# A nanobody against a LysR-type helix-turn-helix protein

Target, an HTH lysR-type domain-containing protein from Actinomycetes (possibly a single domain of it): MDVTLLSAFVRVSEIGSISEAAPVLGYSQPGLSQRIQSLERRLGCRLFERGPQGVQLTDTGAAVLPYARILLTVADELAATARRPVG

Starting nanobody (VHH): QVQLVESGGGLVQAGGSLRLSCAASGLTSDTLYTGWFRQAPGKEREFVAAIMRVGITTYADSVKGRFTISRDNSKNTQYLQMNSLKPEDTAVYYCAANQRDRSRGYGSTLYWGQGTQVTVSS

Computed backbone of the complex, before any changes:
Amino acid sequence: MDVTLLSAFVRVSEIGSISEAAPVLGYSQPGLSQRIQSLERRLGCRLFERGPQGVQLTDTGAAVLPYARILLTVADELAATARRPVG
Amino acid sequence: QVQLVESGGGLVQAGGSLRLSCAASGLTSDTLYTGWFRQAPGKEREFVAAIMRVGITTYADSVKGRFTISRDNSKNTQYLQMNSLKPEDTAVYYCAANQRDRSRGYGSTLYWGQGTQVTVSS
């Protein structure tokens, strides 16, 4: 599971729009959309559906979201721990 | 049969506090997480906070440091303590529980409460 796919998922869920999230994450719109689709394919489910204001979470997306957030937090801590200063 | 009942919502002035409760019935030992989502008028439902079976918590960035989720397993109840409330916290708050159901072969189901209104006036 690629951490960048999880990060894309979480950010899109917070912003509610792929077009608005893409520049924040440093992706093109097609690039971000492809990352969301790749994650959905790997999980075998749809995480977003079209809403009137952009995208919104499916029930499955809402169920998955807390896990994605925790995984990102632990990945950050892992990376920080690997860079421990020499005391 | 899973049922989630929220309480504790209401009207509060900015800077104030509220404590939401979610009493659950029908949950089994296979509850994977419980948490809260909220939906403001004209906006999509957004994640607020969750507490996992092993006790790990996670929060939306917009509420970190102000909101605290906890649970009392002896009462099958979870709580959301909301401090330093802002007008932008105004929303219907929904309790959620991710329940594994091994009798259905695999997977889990996300259950929702009916929601409780929180209104923060300036």
């Amino acid at each position: 599971m690629d951490v960048t796919l999880l990060s894309a998922f979480v950010r899109v869920s917070e912003i509610g729009s792929i077009s608005e999230a893409a520049p924040v994450l440093g992706y093109s719109q097609p690039g971000l959309s492809q990352r969301i689709q790749s994650l959905e394919r790997r999980l075998g489910c749809r995480l977003f559906e079209r809403g009137p204001q952009g995208v919104q979470l499916t029930d499955t997306g809402a169920a998955v979201l807390p896990y994605a957030r925790i995984l990102l937090t632990v990945a950050d801590e892992l990376a920080a721990t690997a860079r421990r200063p020499v005391g | 049969q899973v049922q989630l009942v929220e309480s504790g919502g209401g009207l509060v002035q900015a800077g104030g506090s509220l404590r939401l409760s979610c009493a659950a019935s029908g949950l089994t030992s296979d509850t994977l997480y419980t948490g809260w989502f909220r939906q403001a008028p004209g906006k999509e439902r957004e994640f607020v906070a969750a507490i996992m079976r092993v006790g790990i918590t996670t929060y939306a960035d917009s509420v970190k440091g102000r909101f605290t989720i906890s649970r009392d397993n002896s009462k099958n109840t979870q709580y959301l303590q909301m401090n330093s409330l802002k007008p932008e916290d105004t929303a219907v708050y929904y309790c959620a529980a991710n329940q594994r159901d091994r009798s259905r072969g695999y997977g889990s189901t996300l259950y929702w409460g009916q929601g409780t209104q929180v209104t923060v006036s300036s």

The site centred on a helical stretch of the target, where A62, A63, L65, P66, Y67 and I70 formed a largely nonpolar face flanked by D59 and R69. The target's G51–G54 loop, V55–L57 strand and helical R11 and E14 lay at the margins. The nanobody covered this face with all three CDRs and with framework residues including F37, F47 and W112.

Numbering is sequential along each chain and follows no antibody scheme. The structures and binding effects described here were computed, not measured. Each mutant was made from the best design so far, called the parent, and compared with it.

## CDR2 and CDR3 on the helical face

For N98→F, predicted binding was about the same as the parent's. In CDR3, N98 had only grazed target A63 and Y67, whereas the phenyl ring packed against both. The binder's E44 also gained a hydrogen bond to the backbone of target Q53, and its L110 reached target D59, but its M52 lost contact with target P66. These changes may have offset one another, and the parent was kept.

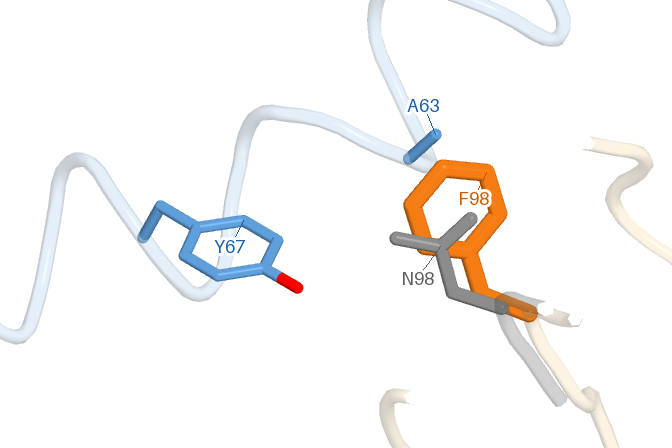
N98→F beside target A63 and Y67, with the old side chain in gray, the new one in orange and target residues in blue. Throughout, dashed lines are the polar contacts of just the one model drawn; the discussion ignores those that don't recur across predictions.

Our model suggested that M52→A severely hindered recognition of the target. The long, flexible methionine in CDR2 had rested on target P66, Y67 and I70, and the mutant could not be docked with confidence. A lone methyl group probably left too much of this nonpolar patch uncovered.

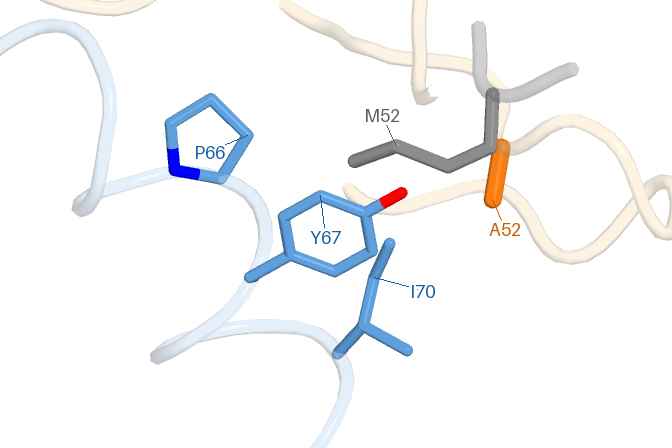
M52→A with target P66, Y67 and I70.

For predicted binding, T58→F was strongly detrimental. The CDR2 threonine had packed against target P66 and I70, and no reliable complex emerged with phenylalanine in its place. The ring was presumably too bulky for a space that suited a short, branched side chain.

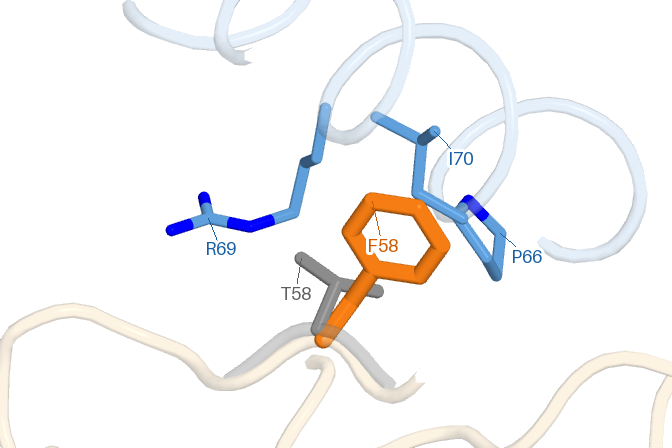
T58→F laid onto the parent's pose, near target P66, R69 and I70.

With I56→P, predicted binding deteriorated. Both residues at this CDR2 position packed on target I70. Elsewhere, binder E44 gained the hydrogen bond to the target Q53 backbone, and binder K64 was no longer close to the like-charged target R69. Those contacts did not explain the decline, though proline may have constrained the CDR2 backbone unfavourably.

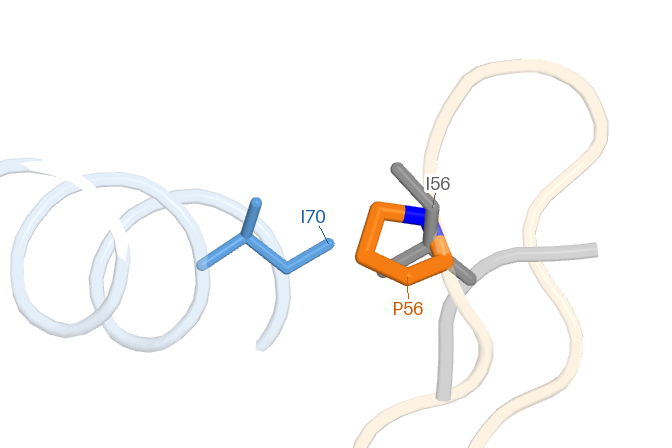
I56→P next to target I70.

The model indicated that L110→V hindered recognition. Leucine in CDR3 had covered target A62 and A63, but the shorter valine reached only A63. The binder's Y33 also lost its hydrogen bond to the backbone of target A63. Nonpolar character alone therefore seemed insufficient here, and the parent again remained the starting design.

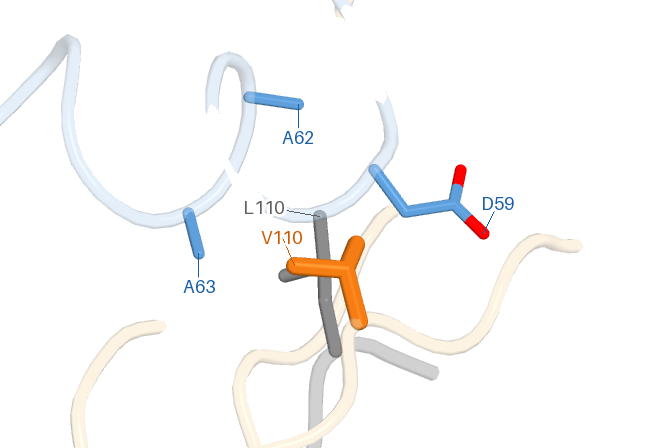
L110→V with target D59, A62 and A63.

## The CDR loops around target P66, Y67 and I70

For computed binding, Y33→F/M52→F/I56→L was roughly neutral. Removing the hydroxyl at CDR1 position 33 gave up hydrogen bonds to the backbone of target A62 and A63, while the ring stayed on A63, P66 and Y67. Binder F52 covered target P66, Y67 and I70 as methionine had, and binder L56 still met I70. Preserved packing may explain why this combination was tolerated, but it was not carried forward.

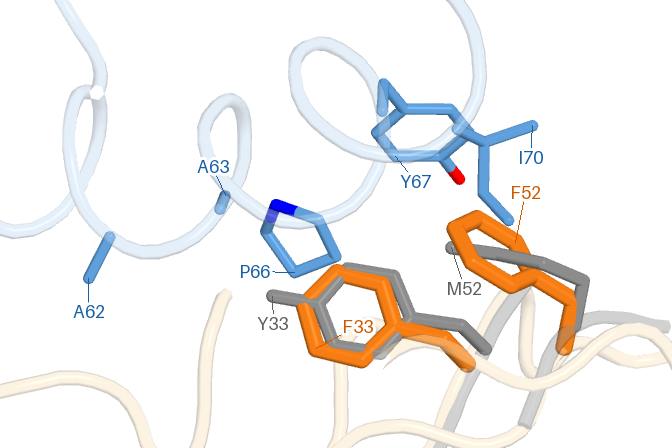
Y33→F and M52→F with target A62, A63, P66, Y67 and I70.

With L32→I/T58→S/L110→D, predicted binding fell sharply, and no dependable pose was found. In the parent, L32 in CDR1 had brushed target Y67, T58 had lain on target P66 and I70, and L110 on target A62 and A63. Aspartate brought a negative charge to a nonpolar contact near target D59, a plausible liability, but the effects of the mutations could not be separated.

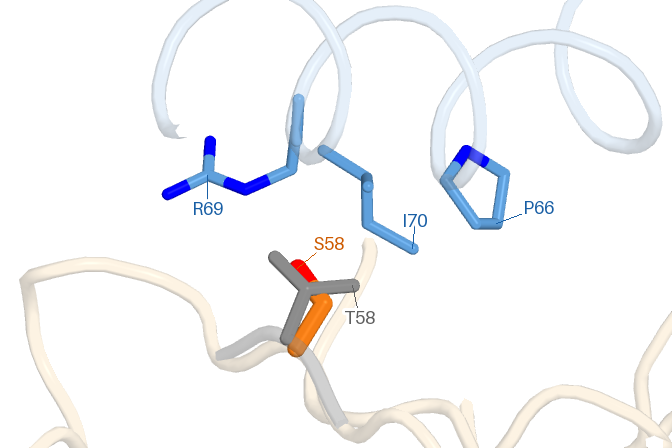
T58→S laid onto the parent's pose, near target P66, R69 and I70.

Our model suggested that Y33→F/I56→L/N98→F enhanced recognition, and this mutant became the parent. Binder F33 lacked tyrosine's hydrogen bonds but kept its packing on target A63, P66 and Y67. Binder F98 added a ring against target A63 and Y67, and binder L56 remained on target I70. As with N98→F alone, the binder's E44 bonded to the target Q53 backbone and its L110 reached target D59, but this time M52 stayed on target P66. The gain belonged to the combination, perhaps because it gave more continuous nonpolar cover.

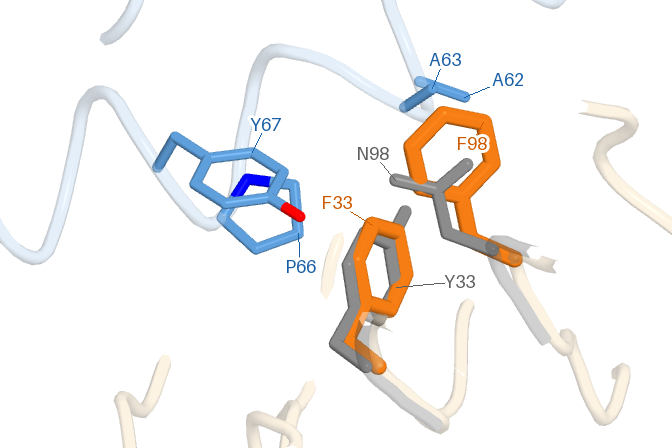
Y33→F and N98→F with target A62, A63, P66 and Y67.

For predicted binding, V54→S was beneficial, and it was carried into the next parent. Neither valine nor serine at this CDR2 position touched the target consistently, so contacts offered no explanation. A small polar residue may simply have suited the loop or its exposure to water.

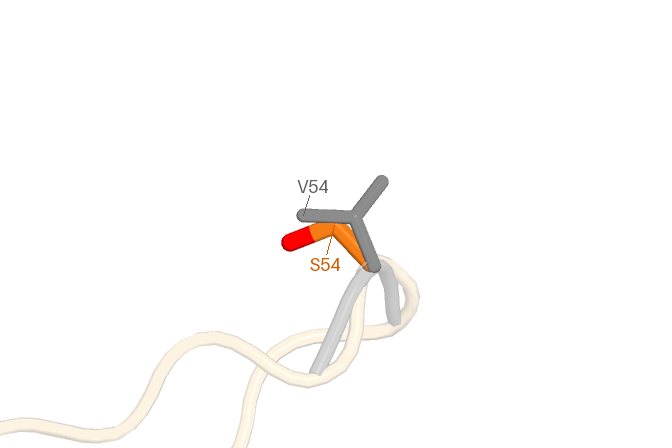
V54→S, with no target residue close enough to be drawn.

## CDR1 and its partners over target A63 and Y67

With L32→F/F33→M/Y59→D, predicted binding deteriorated severely, and the binder had no well-defined placement. The mutations enlarged a residue at the edge of target Y67 and removed the ring lying on target A63, P66 and Y67. They also replaced binder Y59, whose backbone had hydrogen-bonded to target R69. Aspartate could in principle keep that bond, but the individual contributions remained unknown.

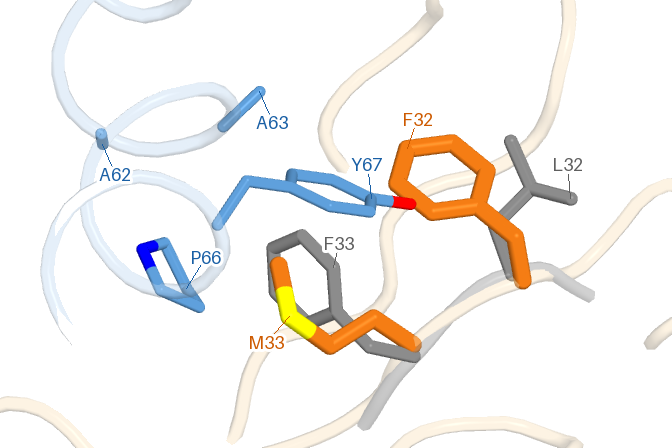
F33→M and L32→F laid onto the parent's pose, near target A62, A63, P66 and Y67.

The model suggested that L32→I/T58→S/F98→L greatly hindered recognition. Binder I32 packed on target Y67, which leucine had hardly reached. However, binder S58 lost target P66 and kept only I70, while binder L98 lost target Y67 and kept only A63. The closer contact from position 32 apparently did not make up for thinner packing elsewhere.

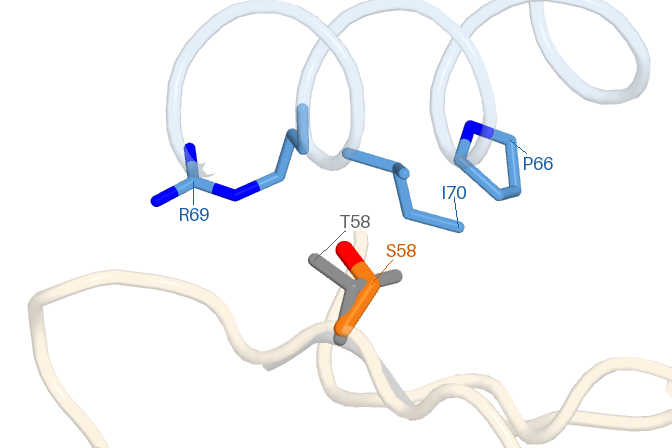
T58→S with target P66, R69 and I70.

For modelled binding, the reversion F33→Y was detrimental. The hydroxyl restored the hydrogen bonds to the backbone of target A62 and A63, the ring kept its packing, and binder L110 regained target A63. The mutant thus fared worse despite added contacts. Burying a hydroxyl costs its interactions with water, and the new bonds may not have repaid that cost. This single mutation showed that phenylalanine was the favoured ring in this parent.

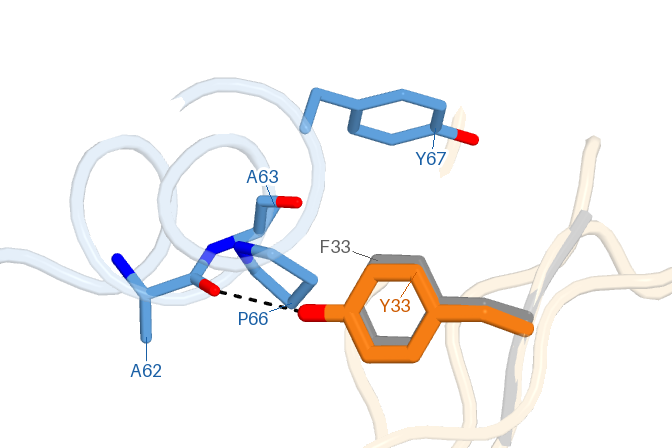
F33→Y with target A62, A63, P66 and Y67.

With F33→L/L56→R/L110→I, predicted binding dropped steeply, and no convincing complex was obtained. The binder lost the aromatic ring over target A63, P66 and Y67, acquired a charge where it had met target I70, and moved the branch point of the side chain that had covered target D59 and A62. Any of these could have disturbed the fit.

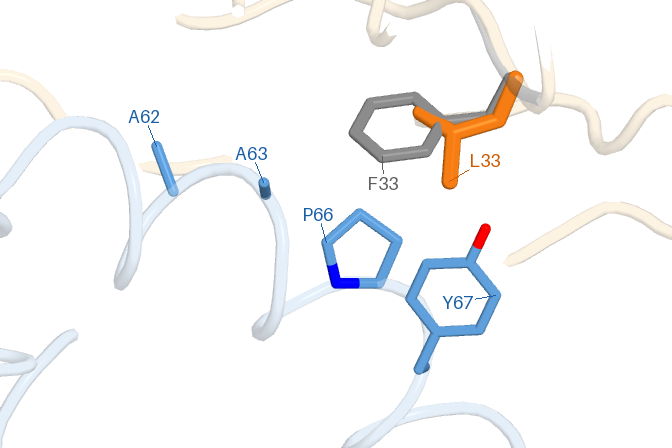
F33→L laid onto the parent's pose, near target A62, A63, P66 and Y67.

Our model suggested that L32→T/F33→H/F98→Y badly impaired recognition, leaving the pose uncertain. Each mutation added polarity near target Y67, which the binder's L32 had skimmed and its F33 and F98 had packed against, along with target A63. Together they probably made this cluster harder to bury, though none could be blamed individually.

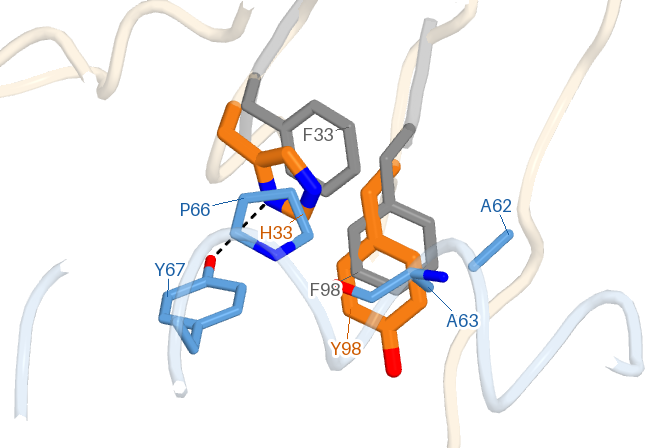
F33→H and F98→Y with target A62, A63, P66 and Y67.

## The flanks of the helical face

For predicted binding, L110→N was highly detrimental. The parent's leucine had packed on target D59 and A62, and the asparagine mutant found no trustworthy pose. Asparagine is not much smaller than leucine, but its amide was probably a poor partner for the methyl group of target A62.

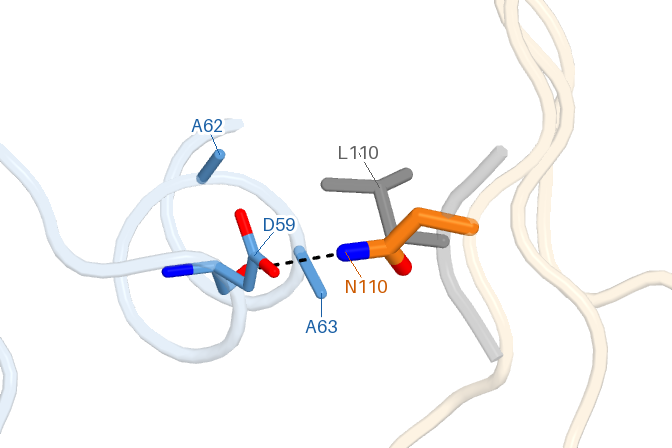
L110→N with target D59, A62 and A63.

With T58→S alone, predicted binding deteriorated. Serine kept contact with target I70 but lost P66, which pointed to threonine's methyl group as the useful feature. Together with the phenylalanine mutant, this suggested a snug space that penalised both smaller and much larger side chains.

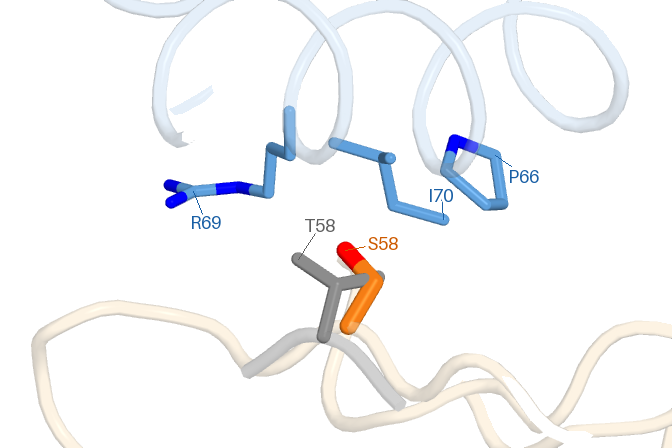
T58→S alongside target P66, R69 and I70.

The model indicated that L32→V strongly hindered recognition. Both side chains made only glancing contact with target Y67, yet binder M52 lost target P66 and binder F98 lost target Y67. Leucine may therefore have acted indirectly, holding neighbouring side chains in place. That would fit the poor predictions for every other mutant that replaced it, although those carried additional mutations.

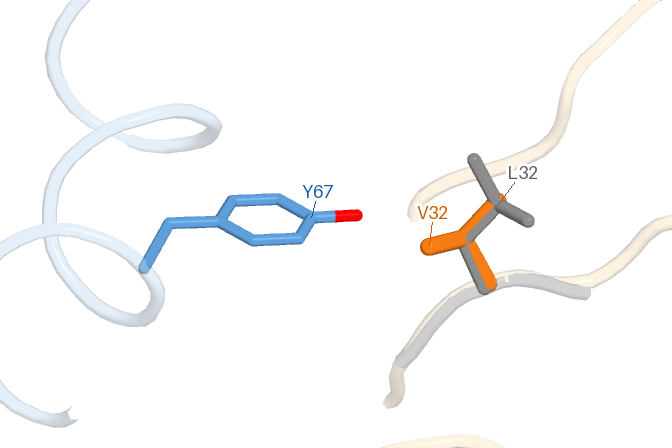
L32→V next to target Y67.

For computed binding, L110→R was severely detrimental. Arginine might have paired with target D59, but leucine's packing on D59 and A62 gave way to a complex that could not be modelled with confidence. As with valine and asparagine, the result suggested that this position needed leucine's particular shape and nonpolar surface.

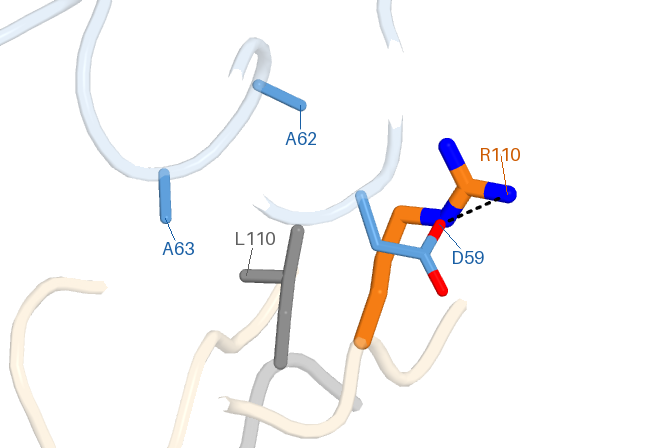
L110→R with target D59, A62 and A63.

## The complete interface

The best design carried Y33→F/V54→S/I56→L/N98→F. It was predicted to bind far better than the starting nanobody, with moderate confidence in the modelled interface.

Final sequence: QVQLVESGGGLVQAGGSLRLSCAASGLTSDTLFTGWFRQAPGKEREFVAAIMRSGLTTYADSVKGRFTISRDNSKNTQYLQMNSLKPEDTAVYYCAAFQRDRSRGYGSTLYWGQGTQVTVSS

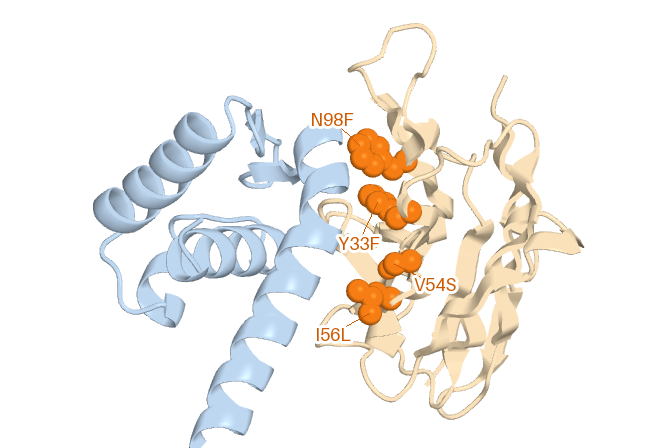
The whole final complex, with the target in pale blue, the binder in pale orange and side chains that differ from the start as orange spheres.

## What the target wants from a binder

The predictions favoured close nonpolar cover of target A62, A63, P66, Y67 and I70. On the binder, that meant phenylalanine at 33 and, as part of a combination, at 98. Position 52 needed a large hydrophobic side chain: methionine served, and phenylalanine was tolerated alongside other mutations. Leucine or isoleucine suited 56, threonine suited 58, and leucine was preferred at 110 and at the mostly indirect position 32. Serine was favoured over valine at 54, without a steady target contact.

The binder's framework completed the modelled interface but was not varied. F37 and W112 lay on target A62, and F47 on target L65, P66 and R69. Polar contacts sat around the edge, with binder E44 bonded to the target Q53 backbone, binder W112 to target D59, and binder D61 and the Y59 backbone to target R69.

The predictions argued against shortening binder residues 32, 52, 58 or 110, and against a bulky ring at 58, proline at 56, or polar and charged side chains at 110. They also disfavoured a hydroxyl on the ring at 33, even though it formed hydrogen bonds.